# Side-chain swaps in a minibinder against a (+)-neomenthol dehydrogenase-like protein

The surface covered by this binder is a largely nonpolar patch formed by one face of a helix, neighbouring strands and the loops around them. It belongs to a (+)-neomenthol dehydrogenase-like protein from commelinids, of which the sequence used here may be a single domain.

Target sequence: MEGAIHTATSKMTALVTGANKGIGLEICRQLLSKGVMVILTARDEQRGLAAVANLQASGAFDSDVLFHQLDVADSVSVASLADFIRDQFGKLDVLVNNAGVSGLPLRPEILSSFKQVVSQNFVL

Starting minibinder, 83 residues: DDDDDDENEKLFKEFKKYYFILDKLEKKVKDESLRREIKNLKRAVIQMEEKGKKEPEKARFYVDVFEIFFDLILKIVKEYLKQ

Backbone model:
Amino acid sequence: MEGAIHTATSKMTALVTGANKGIGLEICRQLLSKGVMVILTARDEQRGLAAVANLQASGAFDSDVLFHQLDVADSVSVASLADFIRDQFGKLDVLVNNAGVSGLPLRPEILSSFKQVVSQNFVL
Amino acid sequence: DDDDDDENEKLFKEFKKYYFILDKLEKKVKDESLRREIKNLKRAVIQMEEKGKKEPEKARFYVDVFEIFFDLILKIVKEYLKQ
Repeated sequence: MEGAIHTATSKMTALVTGANKGIGLEICRQLLSKGVMVILTARDEQRGLAAVANLQASGAFDSDVLFHQLDVADSVSVASLADFIRDQFGKLDVLVNNAGVSGLPLRPEILSSFKQVVSQNFVL
Repeated sequence: DDDDDDENEKLFKEFKKYYFILDKLEKKVKDESLRREIKNLKRAVIQMEEKGKKEPEKARFYVDVFEIFFDLILKIVKEYLKQ
């Protein structure tokens, strides 16, 4: 009973796109150190899971980082993630669009899919 | 109630200071990708100020999150300017 409440709602939640390496991975680490729950996303599941393991091994909280696959160019992938966030957390406080750093900006239809779960918080 | 207003006022003054610093950094940096990140943070300052006014109880959280990105961009810009 208490575990589900702590996992789902007690922390602010951030989604970081393109986060399996580089600046995105470091952003995840910094958010975790501030007590923020992080959904780390990447196109490649294997690389994303390795990134989560890296964060967990480096002293970040084990239960505060999750991987979810995301291809920002694939509307089905985006819808699947939006549903996951709604079902598991009910909200998303921060959206970090790190994929735009790599030259792949979030398209407006992708952002609208996340609006169902984003409480008008940051889009970086 | 008065104490809450004063504390939030100090936080919002910090947002304006961060915006001016980011504006100065943007003008020093010529790398287009890094300039884009600085512009994103300038936009984030405005969003945090607006969100903090609407949700004063969360203003501290917004500052804490922003400072993560601000400190990171400062480190990146400092390294960029060494070259």

The binder initially meets the target with its second and third helices. Helix 2 lies against target Val101 and the strand from Gln120 to Phe122, while helix 3 runs from target Met12 to the helical face bearing Ile23, Ile27 and Leu31. All structures and changes in binding come from computation, not from experiment. Each variant is made from the running best and compared with it, and every swap is in the binder.

## 1. Lysine 51 to glutamine and aspartate 64 to methionine

Lys51, in helix 2, rests against target Gln120 and Asn121 and hydrogen-bonds to the Gln120 backbone. Asp64, in helix 3, only grazes target Lys34. The variant outperforms the starting design in silico, and both swaps are carried forward.

Gln51 lies against target Asn121 and Phe122, and Met64 takes over from binder Ile68 in covering target Lys34. Methionine may suit the hydrocarbon stem of that lysine, although neither swap can be credited alone.

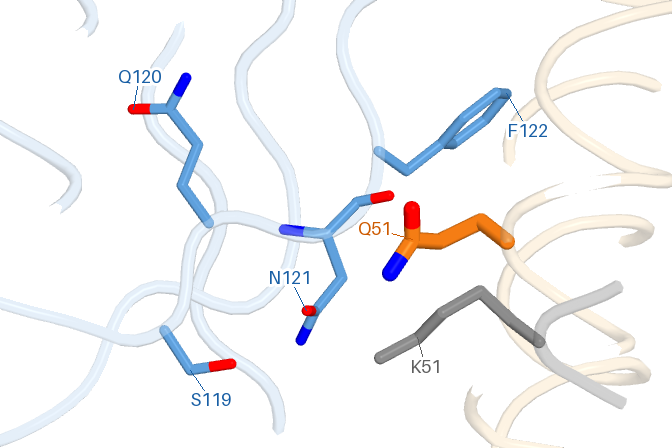
Lysine 51 to glutamine, with the old side chain in gray, the new one in orange and target Ser119 to Phe122 in blue. Only one of the repeated predictions is pictured each time, with dashes for its possible hydrogen bonds; the text counts only contacts that most of the models share.

## 2. Glutamate 37 to leucine and tyrosine 62 to glutamine

Glu37, in helix 2, touches target Ile23 and Val101, and Tyr62, in helix 3, meets target Phe122. In silico, this pair underperforms the running best by a wide margin and is discarded. The binder can no longer be placed reliably on the target. Loss of an aromatic contact is a plausible cause, but the leucine may also contribute.

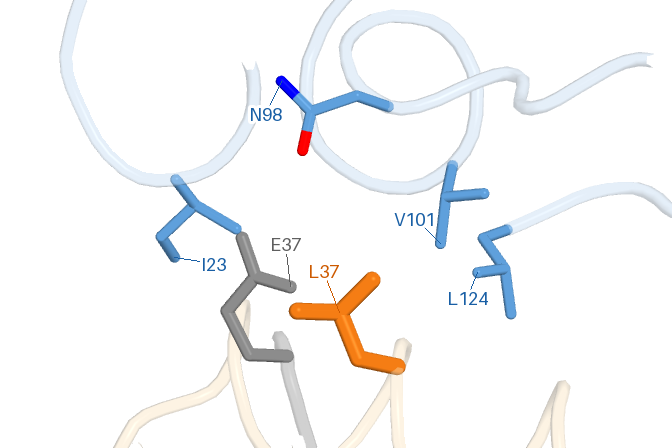
Glutamate 37 to leucine, with target Ile23, Asn98, Val101 and Leu124.

## 3. Tyrosine 18 to tryptophan

Tyr18 sits in helix 1 and has no lasting contact with the target. The variant underperforms in silico, so tyrosine stays. Trp18 also finds no steady partner, although binder Met48 gains a contact with target Leu124. The contacts do not explain the decline.

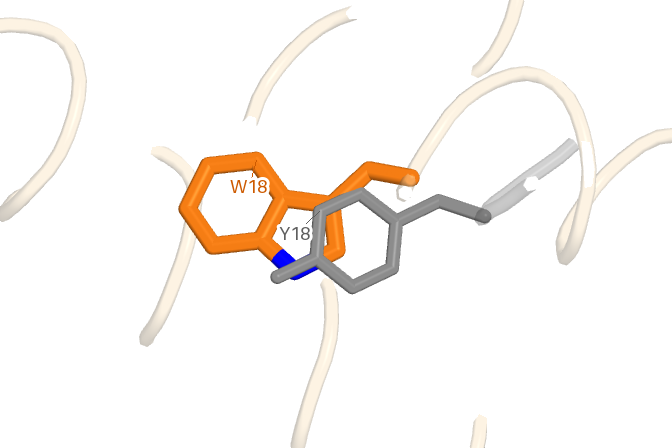
Tyrosine 18 to tryptophan, with no target residue near enough to draw.

## 4. Valine 65 to tryptophan

Val65, in helix 3, nestles against target Val94 and Phe122. With tryptophan here, the design severely underperforms in silico and is set aside. No dependable bound arrangement emerges, which suggests that this central position lacks room for an indole ring.

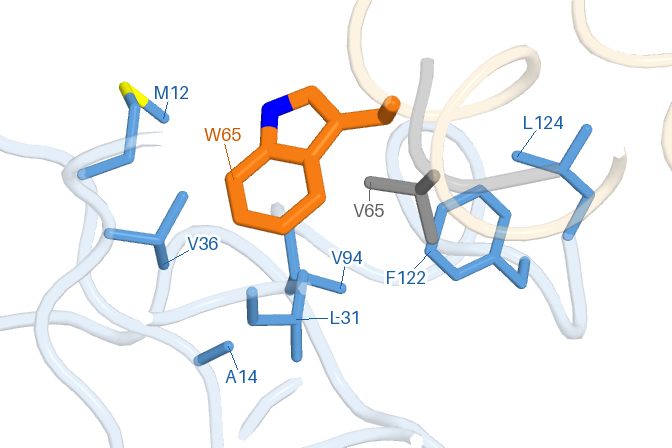
Valine 65 to tryptophan, among target residues including Leu31, Val36, Val94 and Phe122.

## 5. Alanine 44 to serine

Ala44, in helix 2, rests on target Leu124. The swap leaves performance in silico essentially unchanged and is not kept. Ser44 only brushes target Phe122, Val123 and Leu124, so a small hydroxyl appears tolerable without being useful.

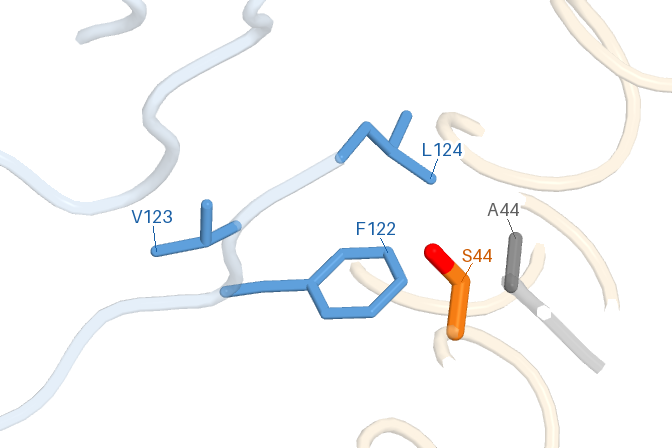
Alanine 44 to serine, beside target Phe122, Val123 and Leu124.

## 6. Phenylalanine 69 to isoleucine

Phe69, in helix 3, contacts target Ile27, Val96 and Leu124, where the target's helix meets its strands. Isoleucine greatly outperforms it in silico, and this variant becomes the running best.

Ile69 touches the same residues, while binder Gln51 loses its contact with target Asn121. Since the partners at position 69 are unchanged, the gain probably reflects shape: a compact, branched side chain may fit this aliphatic cluster better than a broad, flat ring.

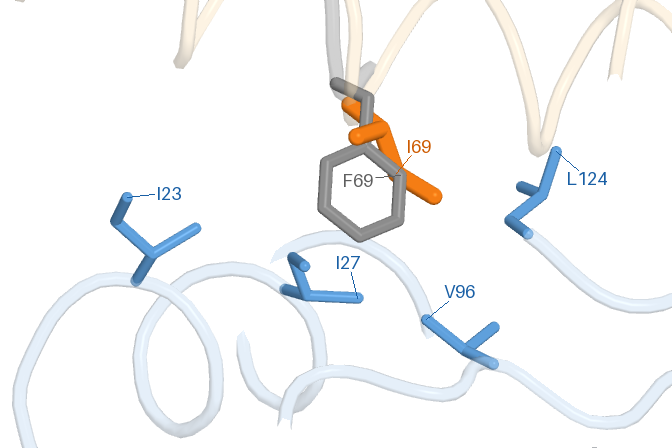
Phenylalanine 69 to isoleucine, with target Ile23, Ile27, Val96 and Leu124.

## 7. Glutamine 47 to leucine and phenylalanine 61 to methionine

Gln47, in helix 2, leans on target Phe122, and Phe61, in helix 3, spans target Met12, Val36, Asp93 and Val94. The result markedly underperforms in silico, and neither swap is retained.

Leu47 scarcely reaches target Phe122 and Val123, and Met61 keeps only Met12 and Asp93. Binder Lys58 loses both its contact with target Met12 and its salt bridge to Asp93. These losses seem to outweigh contacts gained elsewhere, though the share of each swap is unknown.

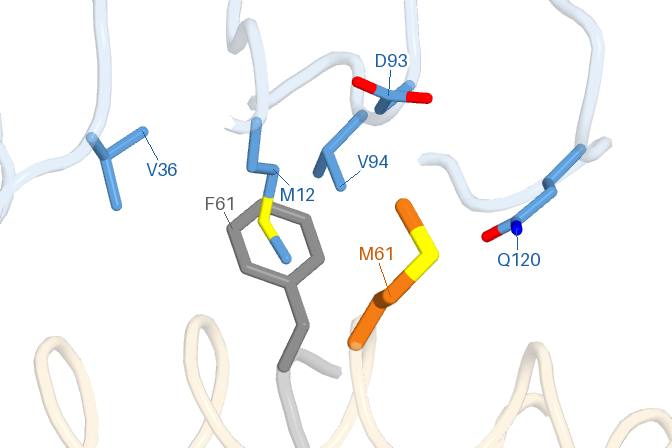
Phenylalanine 61 to methionine, with target Met12, Val36, Asp93, Val94 and Gln120.

## 8. Phenylalanine 66 to isoleucine and isoleucine 68 to phenylalanine

In helix 3, Phe66 skims target Leu124, and Ile68 sits against target Gln30 and Leu31. Exchanging them yields a variant that underperforms heavily in silico and is dropped. Its position on the target is uncertain. A ring at position 68 might crowd the target helix, or the binder might need Phe66 for its own packing.

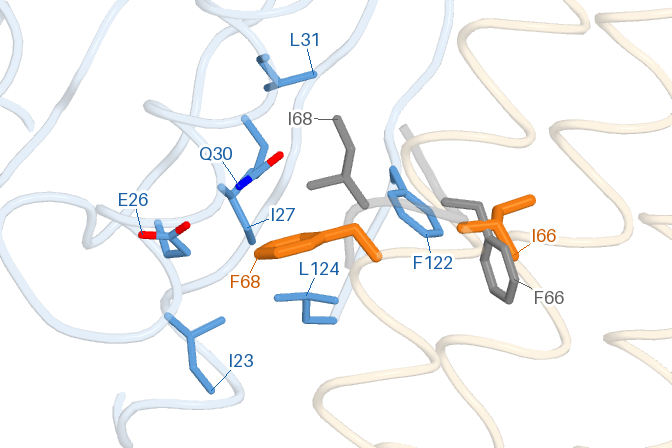
Isoleucine 68 to phenylalanine and phenylalanine 66 to isoleucine, with target residues including Gln30, Leu31 and Leu124.

## 9. Glutamine 51 to serine and isoleucine 69 to phenylalanine

Gln51 now touches target Gln120, and Ile69 sits among target Ile27, Val96 and Leu124. The variant strongly underperforms in silico, leaving the running best in place.

Ser51 hydrogen-bonds to target Gln120 and Phe69 keeps the same partners, but binder Ala44 and Leu72 lose contact with target Leu124 and Ile27, respectively. Binder Lys58 also nears the like charge of target Lys91. The decline agrees with the preference for isoleucine in variant 6, although serine's effect is not isolated.

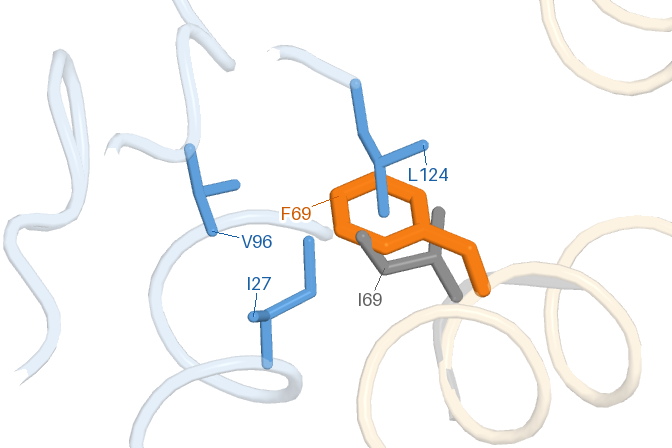
Isoleucine 69 to phenylalanine, with target Ile27, Val96 and Leu124.

## 10. Methionine 48 to glutamate and phenylalanine 66 to tyrosine

Met48, in helix 2, lies on target Phe122, while Phe66 lightly touches target Leu124. Together the swaps underperform sharply in silico and are rejected.

The binder shifts, and neither new residue holds a steady target contact. Binder Gln47 leaves target Phe122 as binder Tyr62 gains target Val94. A carboxylate is probably a poor substitute for methionine against an aromatic ring, but the added tyrosine hydroxyl could also matter.

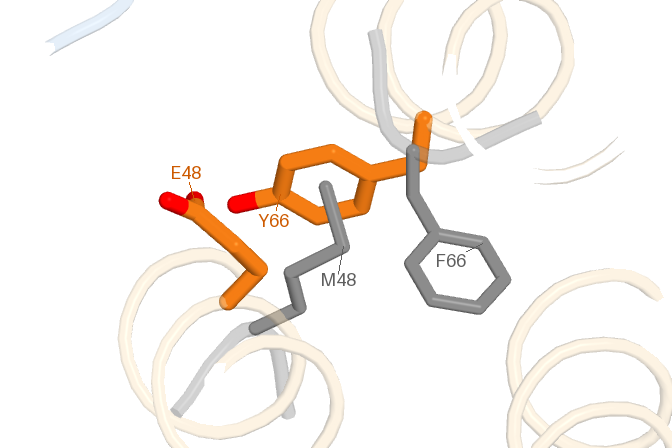
Phenylalanine 66 to tyrosine and methionine 48 to glutamate, with the old binder overlaid on the new pose and no target residue near enough to draw.

## 11. Serine 33 to histidine

Ser33, in helix 2, makes glancing contact with target Val101. Histidine roughly matches it in silico and is not adopted. His33 touches Val101 just as lightly, suggesting that this peripheral position contributes little.

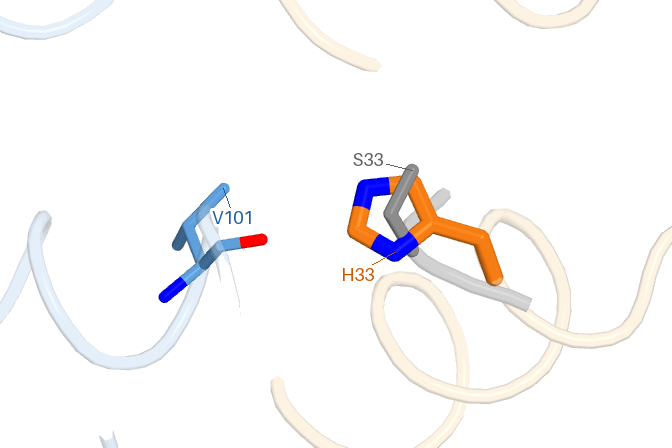
Serine 33 to histidine, near target Val101.

## 12. Valine 65 to aspartate and isoleucine 68 to glutamine

Val65 now contacts target Leu31 and Val94, and Ile68 contacts target Gln30 and Leu31. In silico the variant underperforms by a large margin, so both original residues remain. No trustworthy placement is found. Burying polar groups, particularly a charge, against this nonpolar surface would probably be costly, though the two effects cannot be separated.

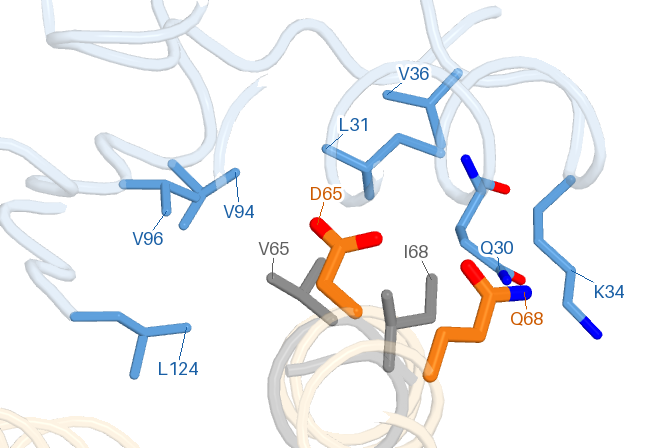
Isoleucine 68 to glutamine and valine 65 to aspartate, overlaid on the earlier design's pose, with target residues including Gln30, Leu31 and Val94.

## 13. Aspartate 6 to glutamate and glutamate 37 to asparagine

Asp6, in helix 1, has no persistent target contact, and Glu37 now only grazes target Asn98, Gly100 and Val101. This variant outperforms the running best in silico and replaces it.

Glu6 likewise has no steady partner, and Asn37 brushes target Gly100 and Leu124. Binder Asn40 gains target Val123, and binder Gln51 hydrogen-bonds to the backbone of target Ser119. Meanwhile, binder Ala44, Gln47 and Phe61 each lose a contact, and binder Lys58 approaches target Lys91. A subtle resettling of helix 2 may underlie the gain, which cannot be assigned to either swap.

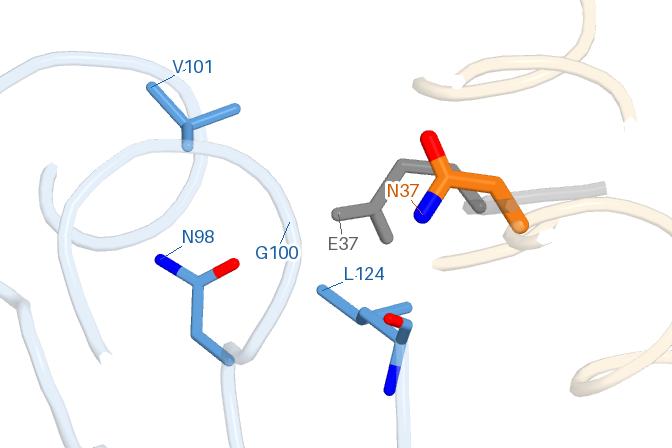
Glutamate 37 to asparagine, with target Asn98, Gly100, Val101 and Leu124.

## 14. Alanine 59 to leucine

Ala59 lies in helix 3 without a stable target contact. Performance in silico is about level, and alanine is retained. Although binder Phe61 regains target Asp93, Leu59 itself engages nothing on the target, which may explain the neutral result.

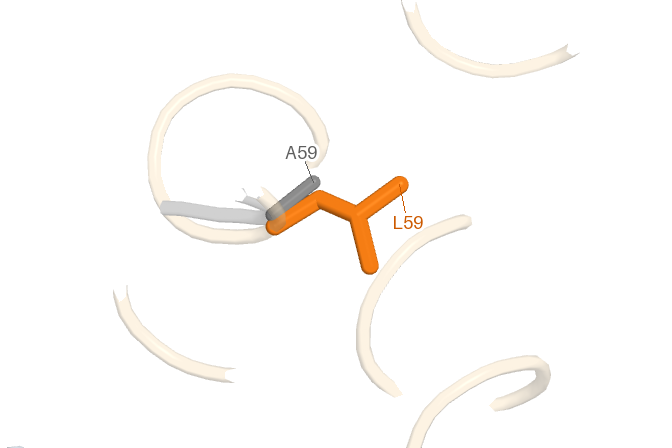
Alanine 59 to leucine, with no target residue close enough to show.

## 15. Alanine 44 to threonine

Ala44 now rests against target Phe122. The variant is on a par with the running best in silico and is not carried forward. Thr44 keeps the same contact, so, as with serine, a small polar residue seems acceptable here.

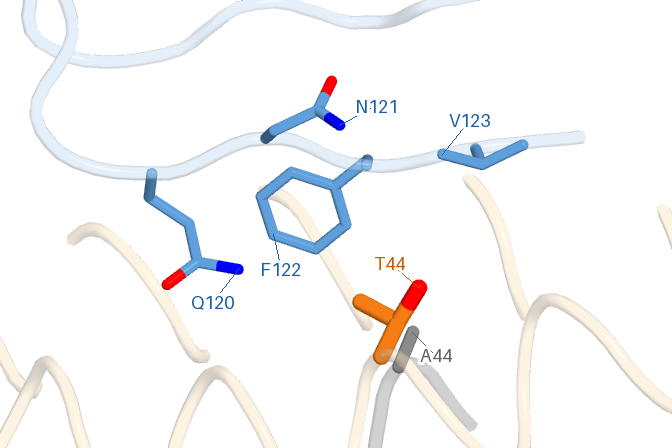
Alanine 44 to threonine, beside target Gln120 to Val123.

## 16. Asparagine 37 to tyrosine

Asn37 is in marginal contact with target Gly100 and Leu124. Tyrosine neither outperforms nor underperforms it appreciably in silico, so asparagine stays. Tyr37 settles against target Ile23 and Leu124, and binder Lys58 is no longer close to target Lys91. These apparently favorable changes leave the lack of improvement unexplained.

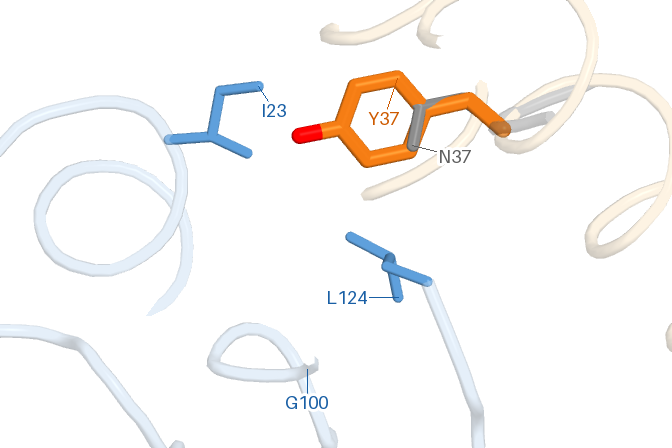
Asparagine 37 to tyrosine, with target Ile23, Gly100 and Leu124.

## The final design and the target's preferences

The best design overall is variant 13, whose swaps from the start give Glu6, Asn37, Gln51, Met64 and Ile69. It far outperforms the starting design in silico, and its interface is predicted with confidence.

Final sequence: DDDDDEENEKLFKEFKKYYFILDKLEKKVKDESLRRNIKNLKRAVIQMEEQGKKEPEKARFYVMVFEIIFDLILKIVKEYLKQ

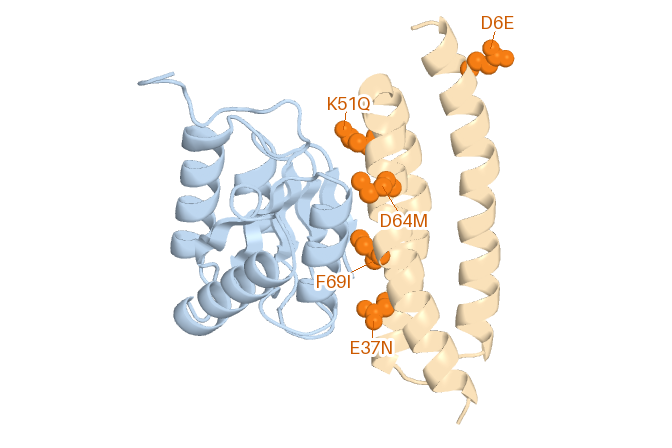
The final complex, with the target in pale blue, the binder in pale orange and side chains that differ from the start as orange spheres.

The predictions favor a closely fitted nonpolar face on helix 3. The clearest preference is for isoleucine over phenylalanine at position 69, facing target Ile27, Val96, Phe122 and Leu124. A small hydrophobic residue appears to suit position 65, against target Leu31, Val94 and Phe122. Paired swaps suggest, less firmly, keeping an aromatic ring at 61 and 62, phenylalanine at 66, a branched aliphatic residue at 68, and methionine at 48 against target Phe122. Binder Leu72 on the target helix and the salt bridge from binder Lys58 to target Asp93 also belong to the modelled interface, although neither position is varied.

Toward the rim, the predictions favor designs with binder Met64 over target Lys34 and neutral polar Gln51 beside target Ser119 and Gln120. Positions 33, 37, 44 and 59 tolerate the single swaps tried without benefiting from them. The predictions argue against adding bulky rings at 65 and 69, and probably at 68, and more tentatively against placing charge at 48 or 65, where the binder meets the target's nonpolar surface.